The target was YdaS, a DNA-binding transcriptional regulator of the Cro superfamily from an unclassified Sphingomonas: MDPTSSKAAGELARAVELLGGQAAVARLVGVAQPSVWKWLRRGKHLPGEHVLKLEKALQEIGSPINRHDLRPDLYPREDHAVSHDTATMEPAR

The starting binder was a nanobody: QVQLVESGGGSVQAGGSLRLSCAASGNVSSLHYMGWFRQGPGKEREGVASIIIKKGSTYYTDSVKGRFTISQDNAKNTIYLQMNSLKPEDTAMYFCAGFEFRDDPSGPLQIIKYWGRGTQVTVSS

The site we'll look at comprised the target's helical residues R14, E17, L18, L19, A24, R27, L28, A57, E60 and I61, and its loop residues G20 and G62 through I65. Numbering runs sequentially along each chain, rather than by an antibody scheme.

Every structure and every shift in binding here was computed, and none was checked by experiment. The starting nanobody, our first working design, could not be placed on the target with confidence.

## Position 99

Once F became Y at position 99, in CDR3, predicted affinity was lower. The change added a hydroxyl to the ring, but neither version had a reliable pose, so contacts offered no explanation.

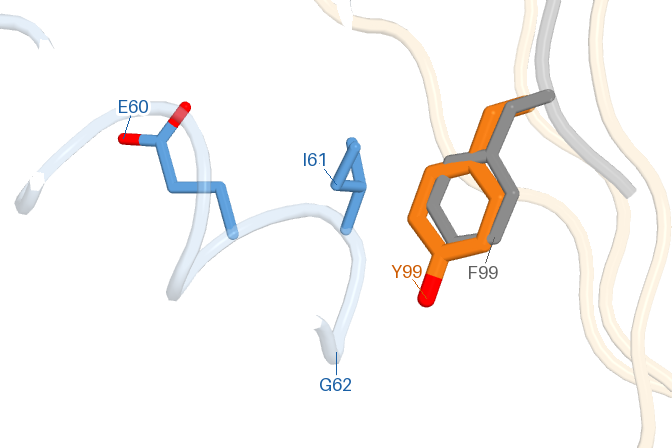
F to Y at binder position 99 near target E60, I61 and G62, with the old side chain gray, the new one orange and target residues blue. Throughout, dashed lines are the polar contacts of just the one model drawn; the discussion ignores those that don't recur across predictions.

## Position 105

With P to Q at position 105, in CDR3, modelled binding was about as strong as in the working design. The glutamine only grazed the target's R27, apparently too little to matter.

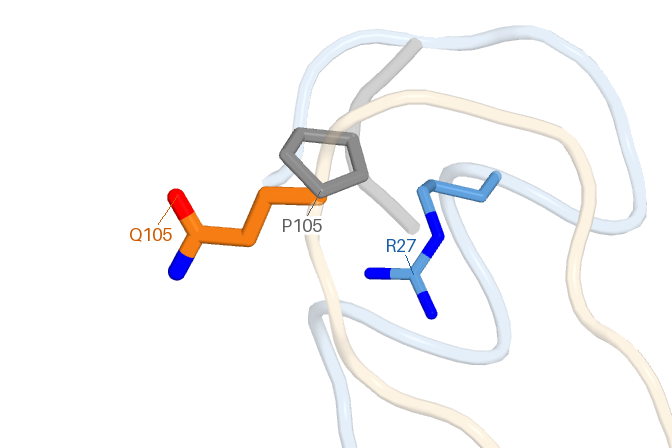
P to Q at position 105, with target R27.

## Position 59

For Y to F at position 59, in CDR2, the computed verdict was inconsequential. With or without the hydroxyl, the nanobody's placement remained uncertain.

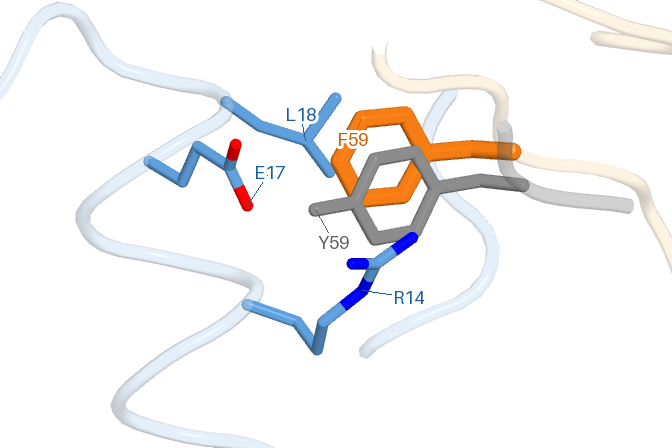
Y to F at position 59, with target R14, E17 and L18.

## Positions 32 and 108

The variant with H to N at position 32, in CDR1, and P to G at position 108, in CDR3, was expected to bind about as tightly as the working design. N32 found no lasting partner, and G108 just brushed the target's R27.

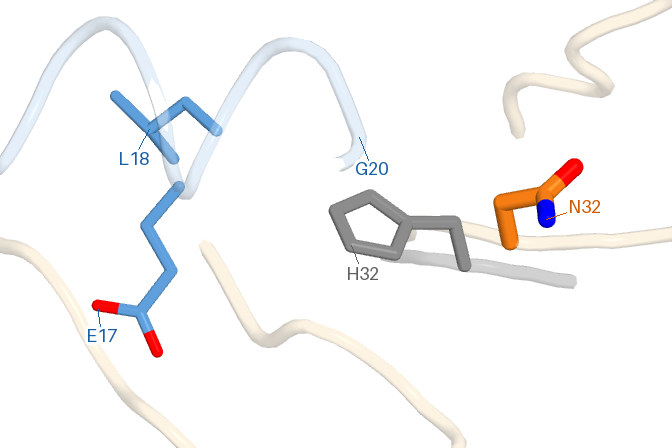
H to N at position 32, with target E17, L18 and G20.

## Positions 52 and 104

Swapped in together, I to T at position 52, in CDR2, and D to N at position 104, in CDR3, impaired predicted binding. One reduced hydrophobic surface and the other removed a charge. Without a dependable pose or separate tests, neither could be blamed.

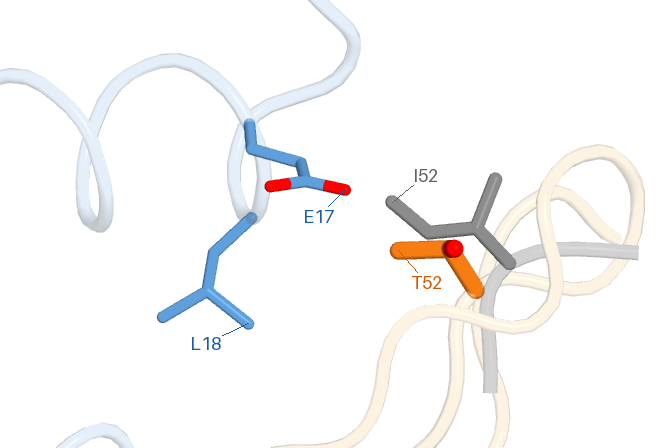
I to T at position 52, with target E17 and L18.

## Position 111

With I to L at position 111, in CDR3, the nanobody was predicted to bind more loosely. Only the side chain's branching differed, and the unsettled pose gave no clue why that mattered. The starting sequence remained the working design.

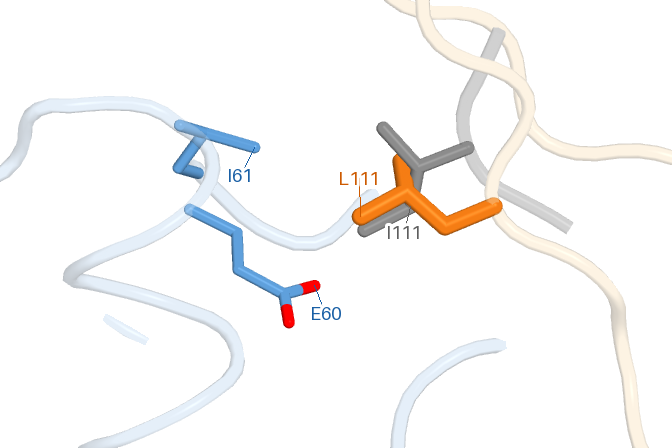
I to L at position 111, with target E60 and I61.

## Position 101

Once F became Y at position 101, in CDR3, predicted affinity was higher. Now there was a credible pose: the tyrosine lay against the target's L18, L19 and G20 and hydrogen-bonded to the backbone of L18. A ring that covers nonpolar surface while its hydroxyl reaches the backbone plausibly suited this helix end. This became the working design.

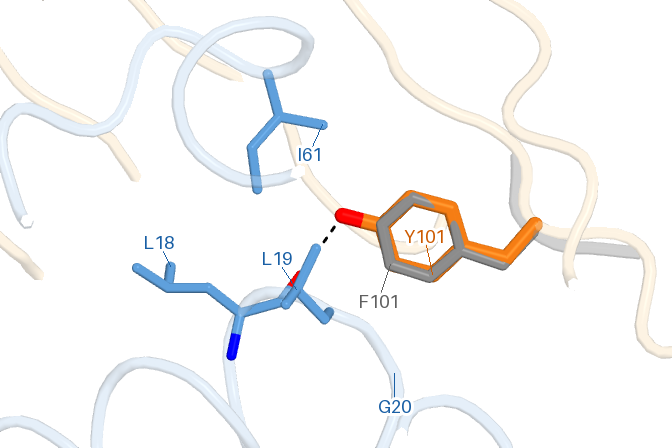
F to Y at position 101, with target L18, L19, G20 and I61.

## Position 33

With Y to L at position 33, in CDR1, modelled binding was far stronger than in the working design. The tyrosine had rested against the target's L18 and I61 and hydrogen-bonded to the I61 backbone. Leucine gave up that bond but kept both nonpolar contacts, while the binder's K55 gained contact with target E17. Perhaps the smaller side chain let the surfaces settle together better. L33 was carried forward.

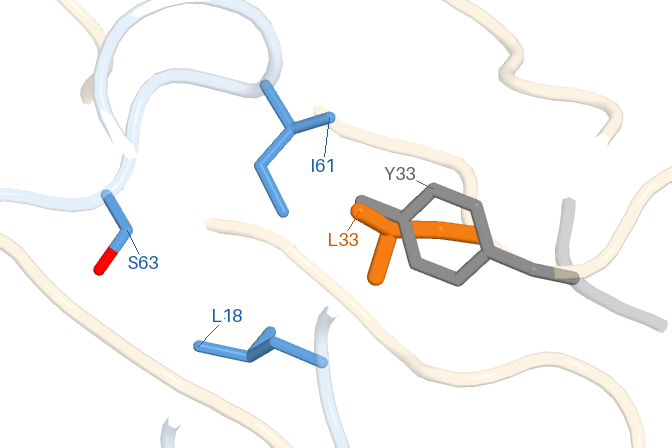
Y to L at position 33, with target L18, I61 and S63.

## Position 52

For I to E at position 52, the computed verdict was strongly detrimental. Isoleucine had leaned on the target's E17; glutamate put a negative charge beside that acid, probably repelling it. The binder's H32 lost its hydrogen bond to the E17 backbone and its contact with G20, and K55 lost E17 too, although binder F99 picked up target E60.

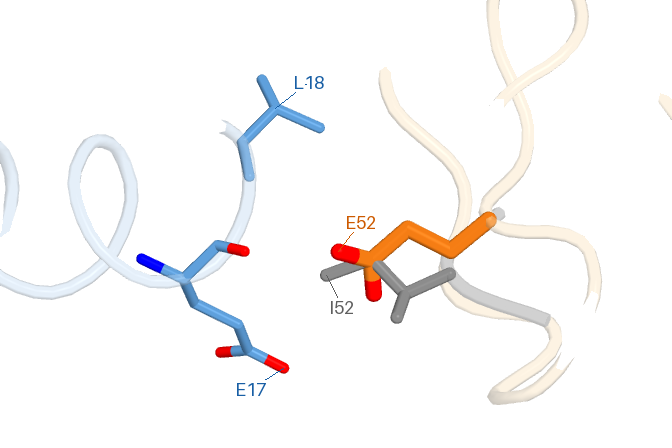
I to E at position 52, with target E17 and L18.

## Position 52 again

Taken alone, I to H at position 52 was expected to bind far less tightly than the working design. Histidine hardly reached the target's E17. Since it carries no negative charge, repulsion could not explain both substitutions; losing isoleucine's nonpolar fit was the likelier common cause. I52 stayed.

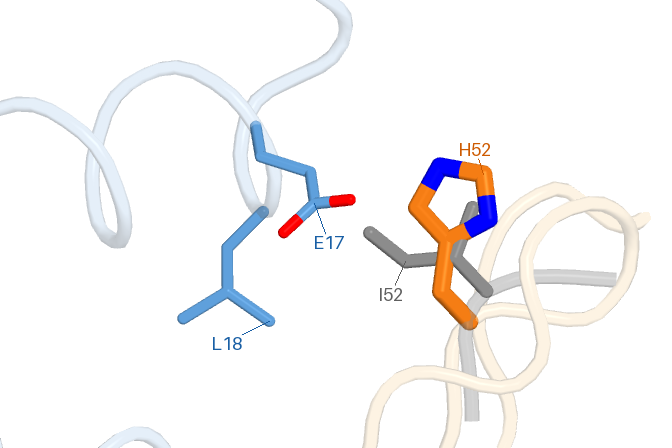
I to H at position 52, with target E17 and L18.

## Position 108

Swapped into the working design, P to G at position 108 boosted predicted binding. Both residues merely skimmed the target's R27, but the binder's K113 gained a salt bridge to target E60. Glycine may have freed CDR3 to adjust. Earlier, alongside N32 and in a different background, this change had brought no net gain. This time it was kept.

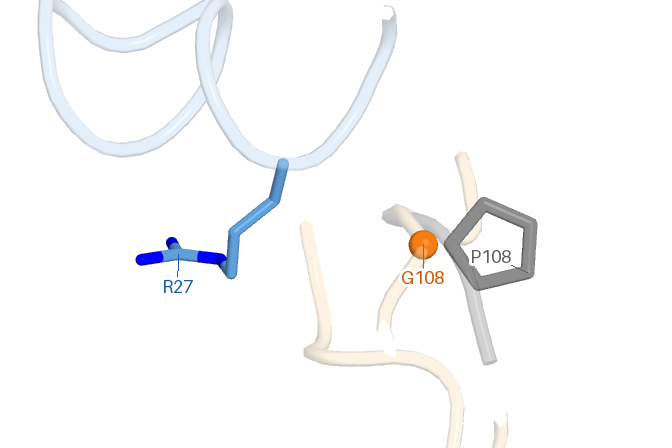
P to G at position 108, with target R27.

## Positions 59 and 101

With Y to R at position 59 and Y to V at position 101, the nanobody was predicted to bind far more loosely. Y59 had lain against the target's R14 and L18 and hydrogen-bonded to E17; Y101 had held the L18 backbone and covered L18 through G20 and I61. With both replaced, the pose became unreliable. Valine lacks tyrosine's reach, and arginine might have repelled R14, but their effects could not be separated.

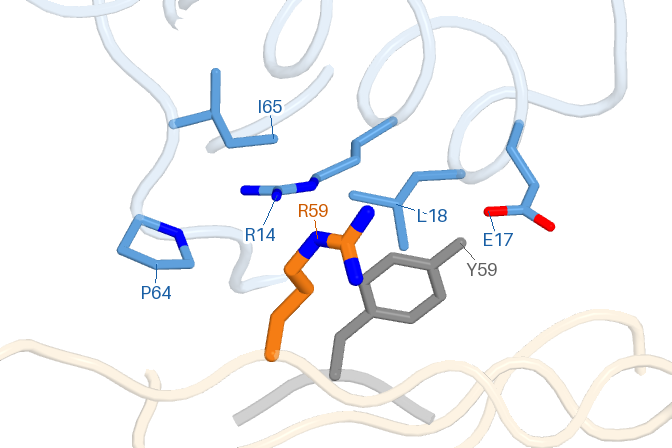
Y to R at position 59, with target R14, E17, L18, P64 and I65.

## Positions 99 and 108

Once F became S at position 99 and G returned to P at position 108, predicted affinity was much lower. No trustworthy pose remained. Serine removed a ring that had pressed against the target's I61, and proline undid the preceding gain, so both may have contributed.

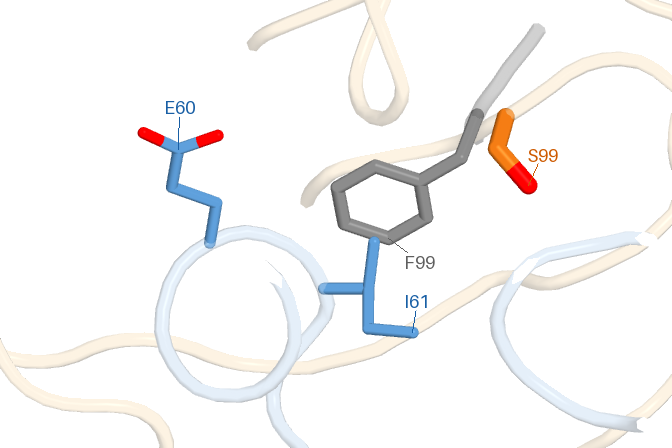
F to S at position 99, with target E60 and I61.

## Positions 59 and 99

With Y to V at position 59 and F to Y at position 99, modelled binding was weaker than in the working design. V59 kept the target's L18 and reached P64, but lost R14 and the hydrogen bond to E17. Y99 met I61 as phenylalanine had, and contact with L18 passed from binder L33 to I52. Y99 had also fared worse at the outset, though its share here was unresolved.

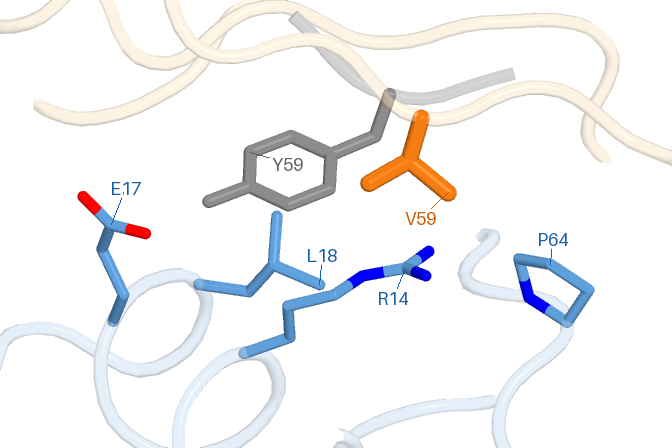
Y to V at position 59, with target R14, E17, L18 and P64.

## Position 101 again

For Y to F at position 101, the computed verdict was detrimental. The ring still covered the target's L19, G20 and I61, but lost L18 and the backbone hydrogen bond. The binder's H32 bonded to that backbone instead, apparently without compensating. The hydroxyl had now been favored in two backgrounds, and Y101 stayed.

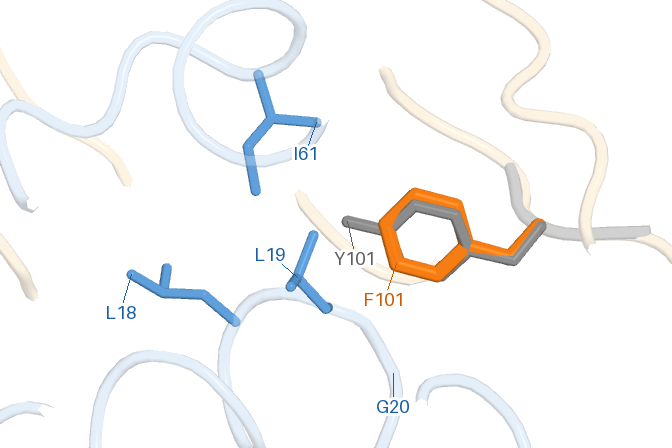
Y to F at position 101, with target L18, L19, G20 and I61.

## Positions 59 and 103

The variant with Y to E at position 59 and D to P at position 103, in CDR3, was expected to bind more tightly than the working design. Position 59 left the target's R14, E17 and L18 to nestle against S63 and P64, hydrogen-bonding to S63. P103 still touched target R27 but gave up aspartate's salt bridge. Contact with L18 again passed from binder L33 to I52, and binder I111 lost I61.

The new hydrogen bond or a stiffer CDR3 might have outweighed those losses, but neither change was tested alone. Both were carried forward.

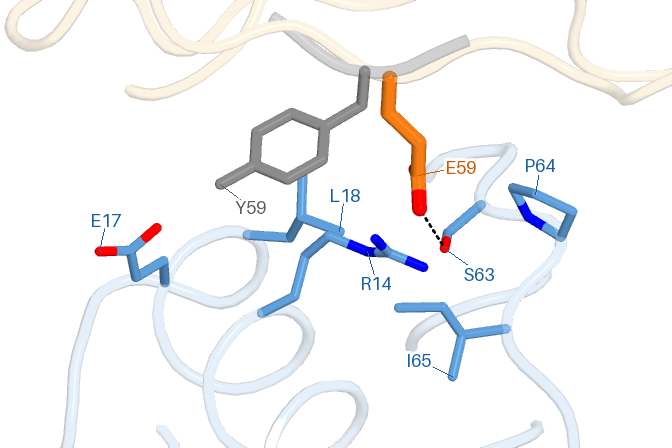
Y to E at position 59, with target R14, E17, L18, S63, P64 and I65.

## Position 107

Swapped into the working design, G to V at position 107, in CDR3, left predicted binding essentially unaltered. Glycine had grazed the target's R27; valine also brushed its L28 and K53, and binder I111 gained contact with target E60. These additions apparently counted for little, and G107 stayed.

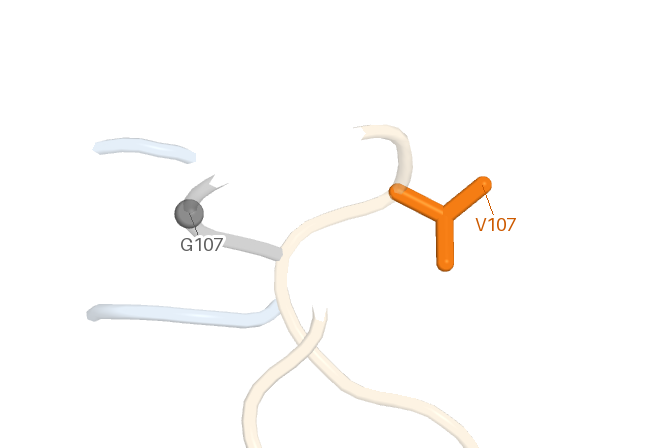
G to V at position 107, with the old binder laid onto the new pose and no target residue close enough to draw.

## What the target favored

The best design overall carried L33, E59, Y101, P103 and G108: QVQLVESGGGSVQAGGSLRLSCAASGNVSSLHLMGWFRQGPGKEREGVASIIIKKGSTEYTDSVKGRFTISQDNAKNTIYLQMNSLKPEDTAMYFCAGFEYRPDPSGGLQIIKYWGRGTQVTVSS

It had a confidently modelled interface and was predicted to bind far better than the start.

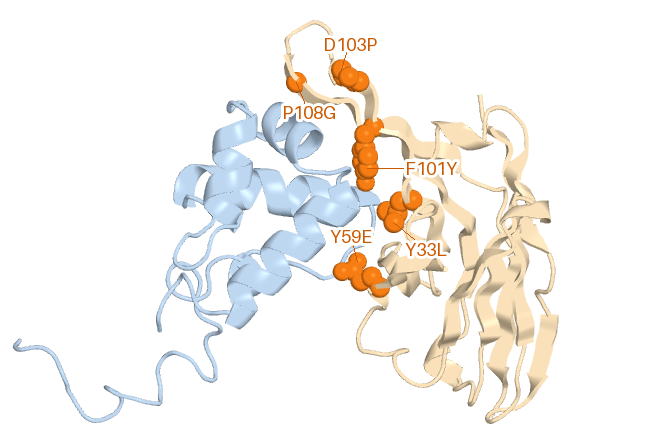
The final complex, with the target pale blue, the binder pale orange and side chains that differ from the start as orange spheres.

The predictions favored nonpolar cover for the target's L18 and I61. Binder Y101 spanned both, its hydroxyl apparently anchoring it to the L18 backbone. Leucine was much preferred to tyrosine at position 33, joining F99 and framework F37 around I61, while I52 lay against E17 and L18. Further along, binder L109 covered A24, R27 and L28, P103 met R27, and I111 met A57.

Polar contacts completed the modelled interface. Binder K55 and K113 formed salt bridges with target E17 and E60, H32 bonded to the E17 backbone, and E59 bonded to S63. Flexible glycine was favored at position 108, whereas E59 and P103 were supported only as a pair.

The predictions argued against glutamate or histidine at position 52, removing the hydroxyl at 101 and, from the starting design, adding one at 99 or placing leucine at 111. Side chains that only brushed the target, at 105 and 107, offered no computed gain.